# Minibinder variants against a Nocardioides GAF and ANTAR domain-containing protein

Target sequence: MDRQEFGRRLADAARGMSGNQGPGDTVRRIAEMAVELIDACDVAGVCVLRSSRHDTCAHSHVSLQLMDDLQHDLAEGPAMEDAPTADVVAVPDLAGDAPWPRWAAGVVERTGVRSYLGFRLFVERDSIGMLNLYAYEPGAFDHDDRLDGLVVAAHAAVALSATVQHDQMHTAISSRQLIGEATGILRERFSLTSEQAFAVLKRLSSQHNIKLFAVAQHVVETGTLPGSTTSITSTASATPTT

Starting binder sequence: MSVSERAVEFFLRLFDLVESGDIEDEEDFEDFFDDFVDFELPEEYREEFENVKRNLEMAFLDYVEGEDDEEFFRRFSR

The predicted pose of the binder on its target:
């Protein structure tokens, strides 16, 4: 497809997005648009990270919900990468040597997709999600598909920025970073696992009726728990090392 | 006109200028981006465009510099 025809089809798809209601509708339309516009793309998915633990994910085909479920269950996959080295990730064959071997094996088994091409979505300097393209044939994506995917990803980032207020998206990104920092402090100070540290933050949030972000911010800024004299949990009463 | 339709307008004009030779490199992209944001884009959408400039620029650089299939797959090995 030549560049002018691609641009015209993108314009038509973008007009279809003008009535979107919130991030969920937007991510679904982006996933559908990716399959329509990118010749090698058989199915697509979009996941956008939001405040707290609310990810907005959608797929062009319902059977791909398993990909998100597996990624969460395994704590492994494209969206779970802690320190990404590239803005575009390509895996010619998920059944071969993939960066996320447990997730990839499950995805291949349950959906039959073989090729993967992923694009990070950015707002300001932070990655807020992924556009994920899949094909049933191994090695299906070429450099034209990469260009088309980059254009769709850029359009997606604009649409998502407009759909979700900047402060909400910025707060969600900041909250996730802050929660991770707070979790790390709790793990070090109280010799907790990541899961246990996160459970402590959730309990304090519920107990004090304050947002998880605010609990995390307090921990990061002070090195202490909000209301440190309250009975948070007796199982975490180990003597602080600092 | 929605911000999504503005983004499409941005790309269509950008690609036309690349094809005509009026935009060749990152400095030219920066100038076009600033002009579009300052003079074409409604003020209420300015922040959205600035926030996603990285994605817009990534698509531009790939469009003008392009790679063959062999080089593309070599950089994104399994």
């Amino acid at each position: 497809m030549d560049r002018q025809e691609f641009g015209r089809r993108l314009a038509d798809a973008a007009r279809g997005m003008s009535g979107n209601q919130g991030p969920g509708d937007t991510v679904r339309r982006i996933a559908e648009m990716a399959v329509e516009l990118i010749d090698a793309c058989d199915v697509a998915g979009v996941c956008v990270l939001r405040s707290s633990r609310h990810d907005t994910c959608a797929h062009s085909h319902v059977s791909l919900q398993l990909m998100d479920d597996l990624q969460h269950d395994l704590a492994e996959g494209p969206a779970m990468e802690d320190a990404p080295t590239a803005d575009v990730v390509a895996v010619p064959d998920l059944a071969g040597d993939a960066p996320w071997p447990r997730w990839a094996a499950g995805v291949v088994e349950r959906t039959g997709v073989r090729s993967y091409l992923g694009f990070r979505l950015f707002v300001e300097r932070d990655s807020i999600g992924m556009l994920n393209l899949y094909a049933y044939e191994p090695g299906a994506f070429d450099h034209d598909d990469r260009l088309d995917g980059l254009v769709v990803a850029a359009h997606a980032a604009v649409a998502l920025s407009a759909t979700v207020q900047h402060d909400q998206m910025h707060t969600a990104i900041s909250s996730r970073q802050l929660i991770g920092e707070a979790t790390g402090i709790l793990r070090e100070r109280f010799s907790l696992t990541s899961e246990q540290a996160f459970a402590v933050l959730k309990r304090l949030s519920s107990q004090h009726n304050i947002k998880l972000f605010a609990v995390a911010q307090h921990v990061v800024e002070t090195g202490t728990l909000p209301g440190s004299t309250t009975s948070i949990t007796s199982t975490a009463s180990a003597t602080p090392t600092t | 006109m929605s911000v999504s339709e503005r983004a499409v307008e941005f790309f269509l004009r950008l690609f036309d200028l690349v094809e005509s030779g009026d935009i060749e490199d990152e400095e030219d992209f920066e100038d076009f981006f600033d002009d579009f944001v300052d003079f074409e884009l409604p003020e209420e959408y300015r922040e959205e465009f600035e926030n996603v400039k990285r994605n817009l620029e990534m698509a531009f650089l790939d469009y003008v510099e392009g790679e063959d299939d062999e080089e593309f797959f070599r950089r994104f090995s399994r």

The site on this GAF and ANTAR domain-containing protein centred on a largely nonpolar helical face running from Leu147 to Ala162. It was bordered by the target's N-terminal helix, the Arg120–Glu124 segment, Asp87 and Arg146. The 78-residue binder met it mainly through helices 1 and 3.

All structures and binding effects were computed rather than measured. Each candidate was built on, and compared with, the best design so far, termed the reference.

## 1. N55G/D68G

N55G/D68G was predicted to impair binding. Binder Asn55, in helix 3, had hydrogen-bonded to the backbone of target Arg120 and Phe122, whereas loop residue Asp68 had no lasting contact. Glycine cannot supply those side-chain bonds, a plausible cost, although the candidate could not be placed reliably.

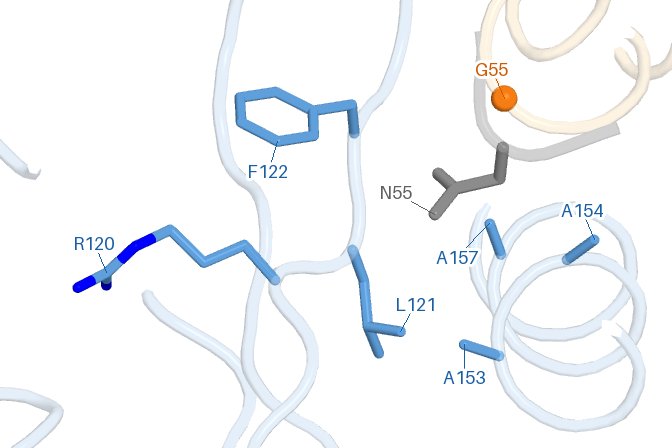
N55G near target Arg120 and Phe122, with the old side chain gray, the new residue orange and target residues blue. Here and below, any dashes link polar atoms that lie close in one sampled model; the text follows the consensus of the predictions, so the two can differ.

## 2. R54G/Y63L

The modelled interaction got weaker with R54G/Y63L. In helix 3, Arg54 had formed a salt bridge with target Asp87, and Tyr63 had rested on target Leu147. The new pose was uncertain, but glycine removes the charge and may also loosen the helix.

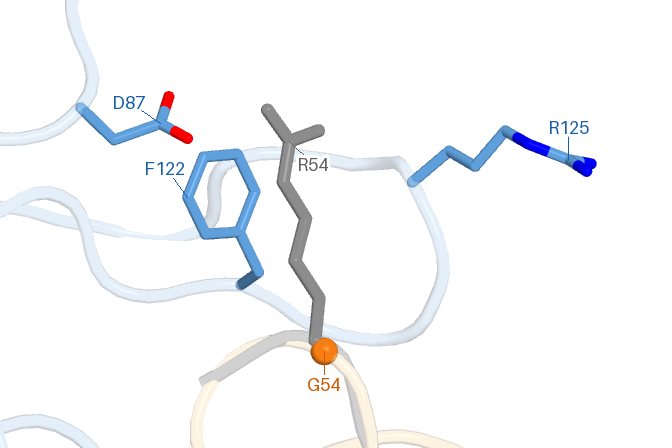
R54G beside target Asp87 and Phe122.

## 3. S4G/D62S

S4G/D62S left predicted binding about the same. Binder Ser4 had touched target Ala14, and binder Asp62 had paired with target Arg146. That salt bridge may be dispensable, though no dependable pose showed how its loss was tolerated.

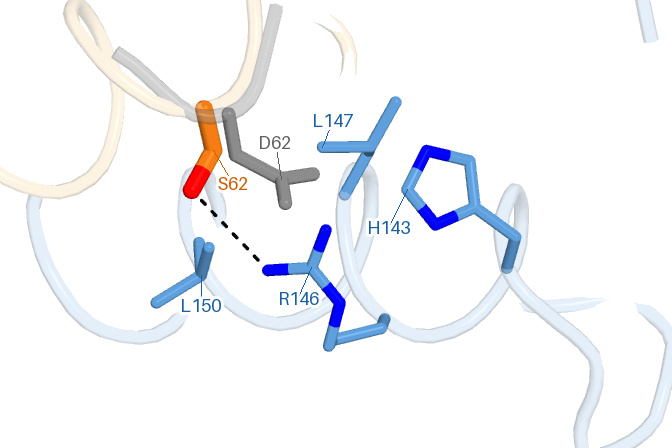
D62S near target Arg146 and Leu150.

## 4. N51E/N55E

The N51E/N55E candidate was expected to be a weaker binder. Both asparagines had lain along the target's Arg120–Glu124 segment. Glutamate's side chain cannot donate hydrogen bonds to backbone carbonyls and is costly to bury, a tentative explanation given the unresolved pose.

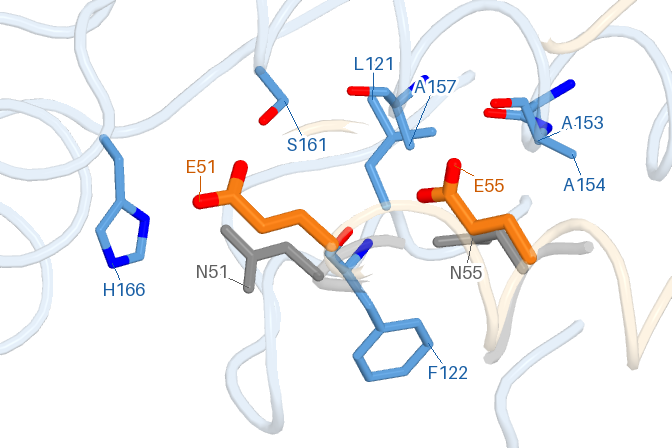
N51E/N55E laid onto the reference pose, near target Phe122, Ala157 and Ser161.

## 5. F15Y/F76N

With F15Y/F76N, the modelled interaction was essentially unchanged. Binder Phe15 and Phe76 had contacted target Val151 and Val88, respectively. Added polarity seemed tolerable, but the new contacts could not be established.

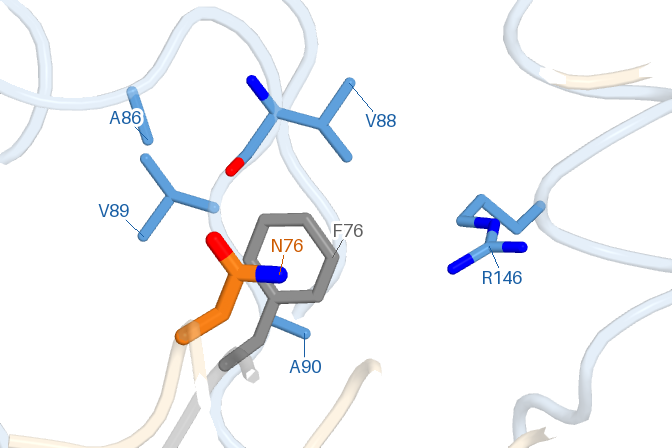
F76N near target Val88 and Ala90.

## 6. N55H/F76E

N55H/F76E made little difference to predicted binding. Binder His55 kept a hydrogen bond to the backbone of target Phe122 and lay against Leu121, Ala154 and Ala157, suggesting that histidine can partly stand in for asparagine. Binder Glu76 did not retain the loop's contact with target Val88.

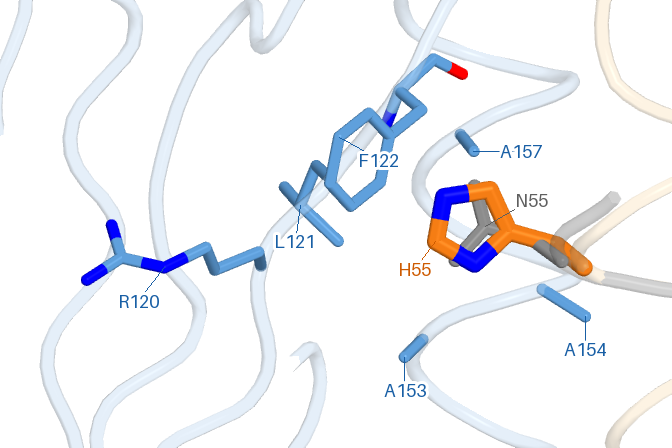
N55H among target Leu121, Phe122, Ala154 and Ala157.

## 7. V52L/R75K

V52L/R75K weakened the modelled interaction. Binder Val52 had faced target Ala157 and Val158, while Arg75 in helix 4 had no consistent partner. Leucine may be too large for this close approach between helices, though no reliable pose confirmed it.

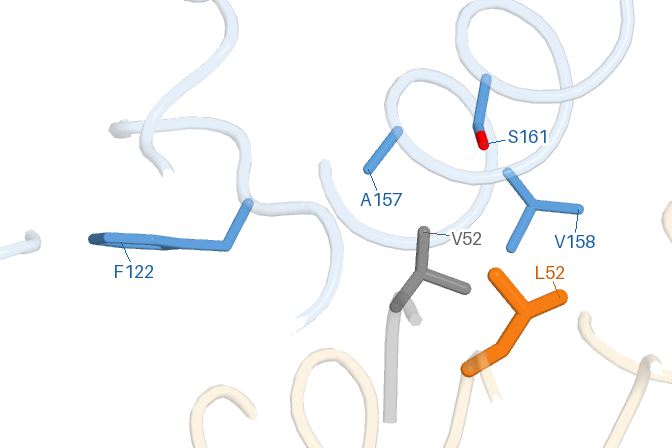
V52L facing target Ala157 and Val158.

## 8. E48W/Y63G

A weaker binder was expected from E48W/Y63G. Binder Glu48 had met target Ser161 and Ala162. Tryptophan might crowd that spot, and binder Gly63 has no side chain to cover target Leu147. The pose was uncertain and the two effects could not be separated.

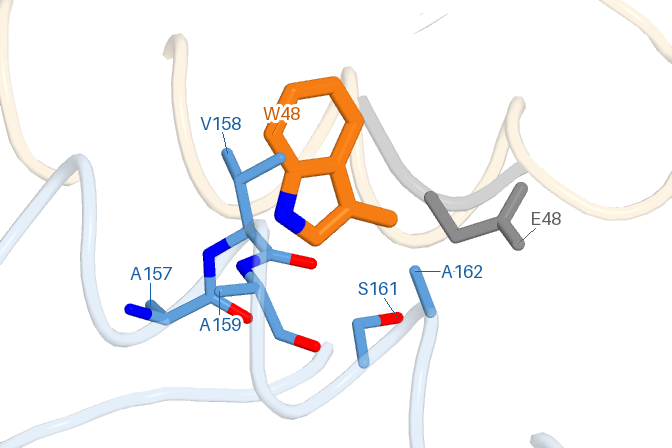
E48W laid onto the reference pose, near target Ser161 and Ala162.

## 9. N55S/Y63R

N55S/Y63R was predicted to impair binding, and its placement was unclear. Serine may be too short to reach the target backbone as binder Asn55 had, and arginine would bring a charge beside nonpolar target Leu147.

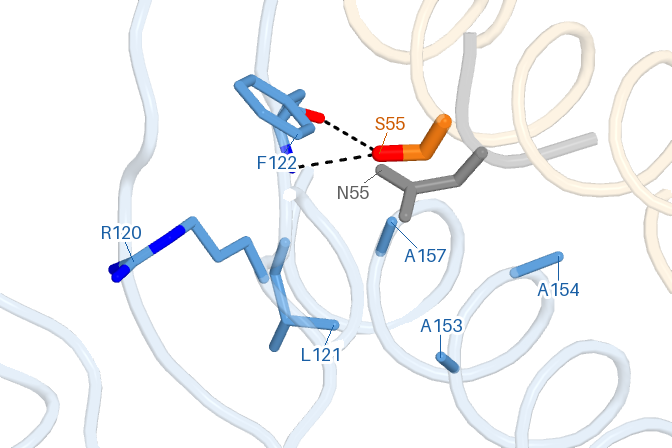
N55S near target Arg120 and Phe122.

## 10. Y63L/E67I

Predicted binding held roughly level with Y63L/E67I, so the starting design remained the reference. Binder Leu63 still touched target Leu147. In the binder's loop, Ile67 gave up a salt bridge to target Arg146 and a backbone hydrogen bond to His143, bonding through its backbone to Arg146 instead. New contacts elsewhere, including binder Leu56 with target Ala154, may have compensated.

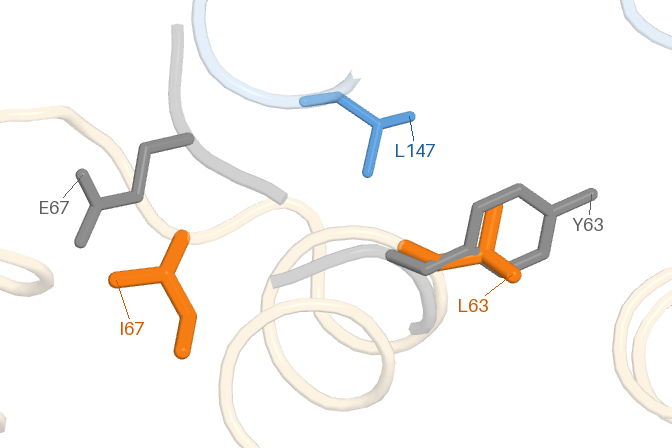
Y63L/E67I with target Leu147, the old binder laid onto the new pose.

## 11. E48A/A59V

The modelled interaction got much stronger with E48A/A59V, which became the reference. In helix 3, Ala48 still met target Ser161 and Ala162, while Val59 reached target Val151 as well as Leu150. Binder Ser4 gained a hydrogen bond to target His155 and binder Phe49 met target Val158, although binder Asn51 lost its contact with target Val123 and its backbone bond to Glu124. Shedding a charge and filling a nonpolar gap could both have helped; neither edit was tested alone.

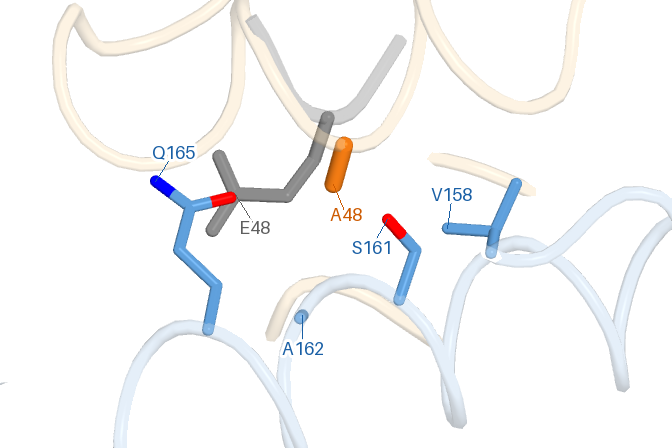
E48A beside target Ser161 and Ala162.

## 12. S4Y/A48L

S4Y/A48L was expected to bind about as well as the reference and was not retained. Binder Tyr4 traded the hydrogen bond to target His155 for contacts with Met17, Val158 and Ala159, and binder Leu48 extended to target Gln165. Losses along helix 1, including the salt bridge from Glu5 to target Arg15, may have cancelled these gains.

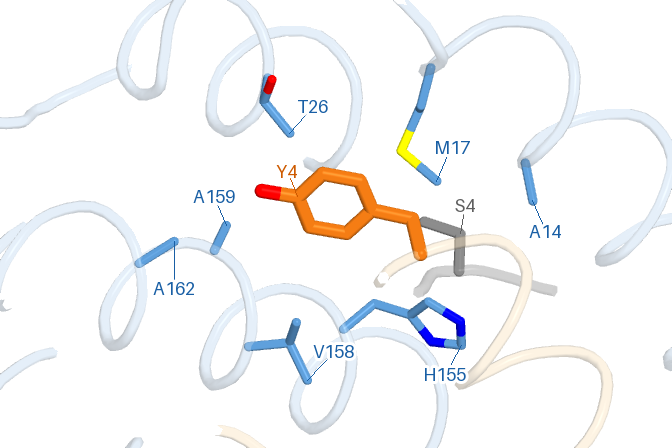
S4Y near target Met17, His155 and Val158.

## 13. F11L/V52A

F11L/V52A was predicted to improve binding greatly and was carried forward. In helix 1, Leu11 kept target Ala154 but no longer reached Val151 or His155; in helix 3, Ala52 still touched target Ala157 and Val158. Binder Ala7 now met target His155, and binder Asn51 hydrogen-bonded to the backbone of target Val123, while the salt bridge to target Arg15 was lost. Smaller side chains may have let the helices seat better, consistent with candidate 7, although neither edit was isolated.

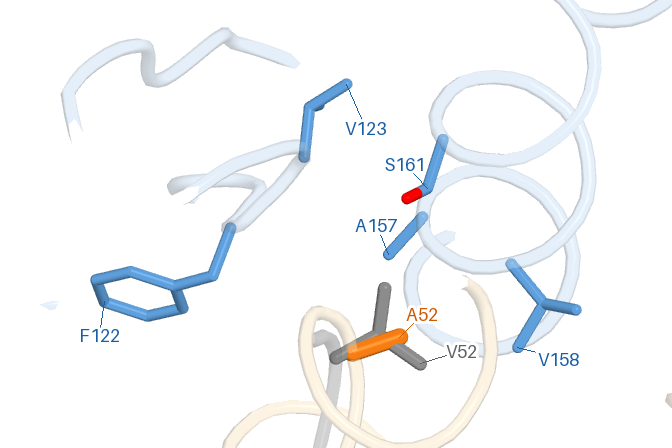
V52A near target Val123, Ala157 and Val158.

## 14. N55F/E57K

N55F/E57K was expected to be a far weaker binder. Binder Phe55 touched more of the target, adding Leu121 and Ala153, but lost the hydrogen bonds to the Arg120 and Phe122 backbone. Binder Asn51 also lost its bonds to target Val123 and Ser161. Binder position 57 had no persistent contact before or after, so the disrupted polar network was the likelier cause.

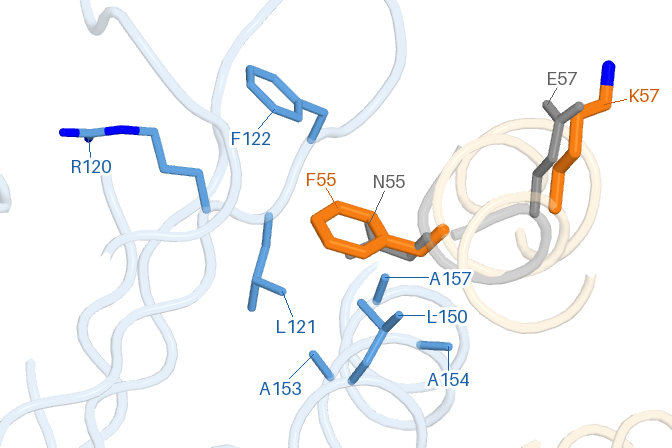
N55F/E57K with target Arg120, Leu121, Phe122 and Ala153.

## 15. E44N/Y63L

E44N/Y63L strengthened the modelled interaction and became the reference. Binder Glu44 had only grazed target Gln165, and Asn44 had no regular partner. Binder Leu63 stayed on target Leu147 without tyrosine's contact to Arg3. These contacts did not explain the gain, and Y63L had brought none when paired differently in candidates 2 and 10.

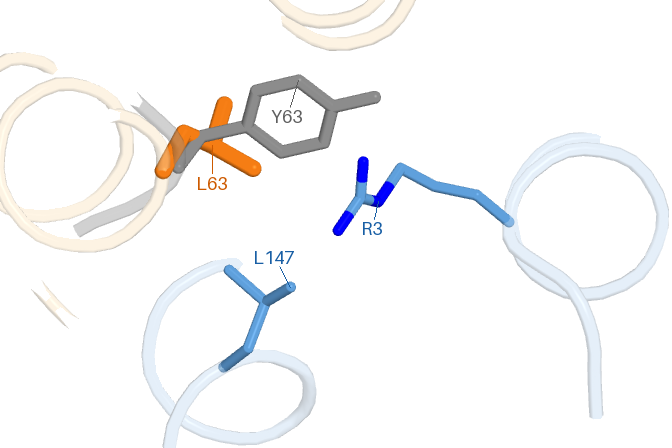
Y63L near target Arg3 and Leu147.

## Final design and target preferences

Candidate 15 was the best overall. It carried F11L/E44N/E48A/V52A/A59V/Y63L and was expected to be a much stronger binder than the start.

Final sequence: MSVSERAVEFLLRLFDLVESGDIEDEEDFEDFFDDFVDFELPENYREAFENAKRNLEMVFLDLVEGEDDEEFFRRFSR

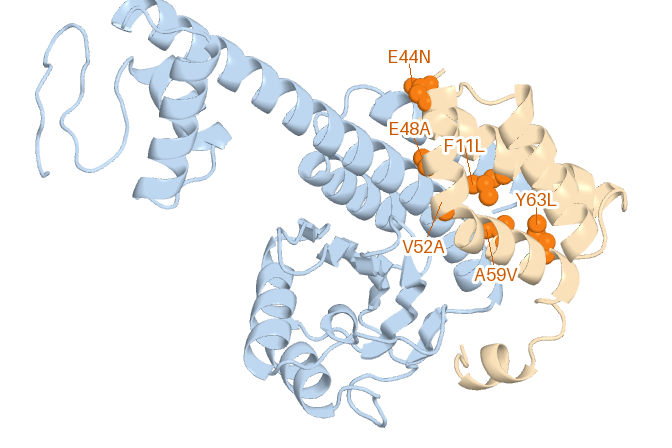
The final complex, with the target pale blue, the binder pale orange and side chains that differ from the start as orange spheres.

The predictions favored compact nonpolar side chains against the target's Leu147–Ala162 face: alanine at binder positions 48 and 52, valine at 59, and leucine at 11 and 63. Alongside these, they favored keeping binder Asn55 and Asn51 to hydrogen-bond with the target's Arg120–Val123 backbone, and binder Arg54 to pair with target Asp87. Histidine appeared tolerable at 55.

Because all edits came in pairs, the cautions are inferences. The predictions disfavored binders with glycine, serine, glutamate or phenylalanine at 55, leucine at 52, tryptophan at 48, glycine at 54, or glycine or arginine at 63.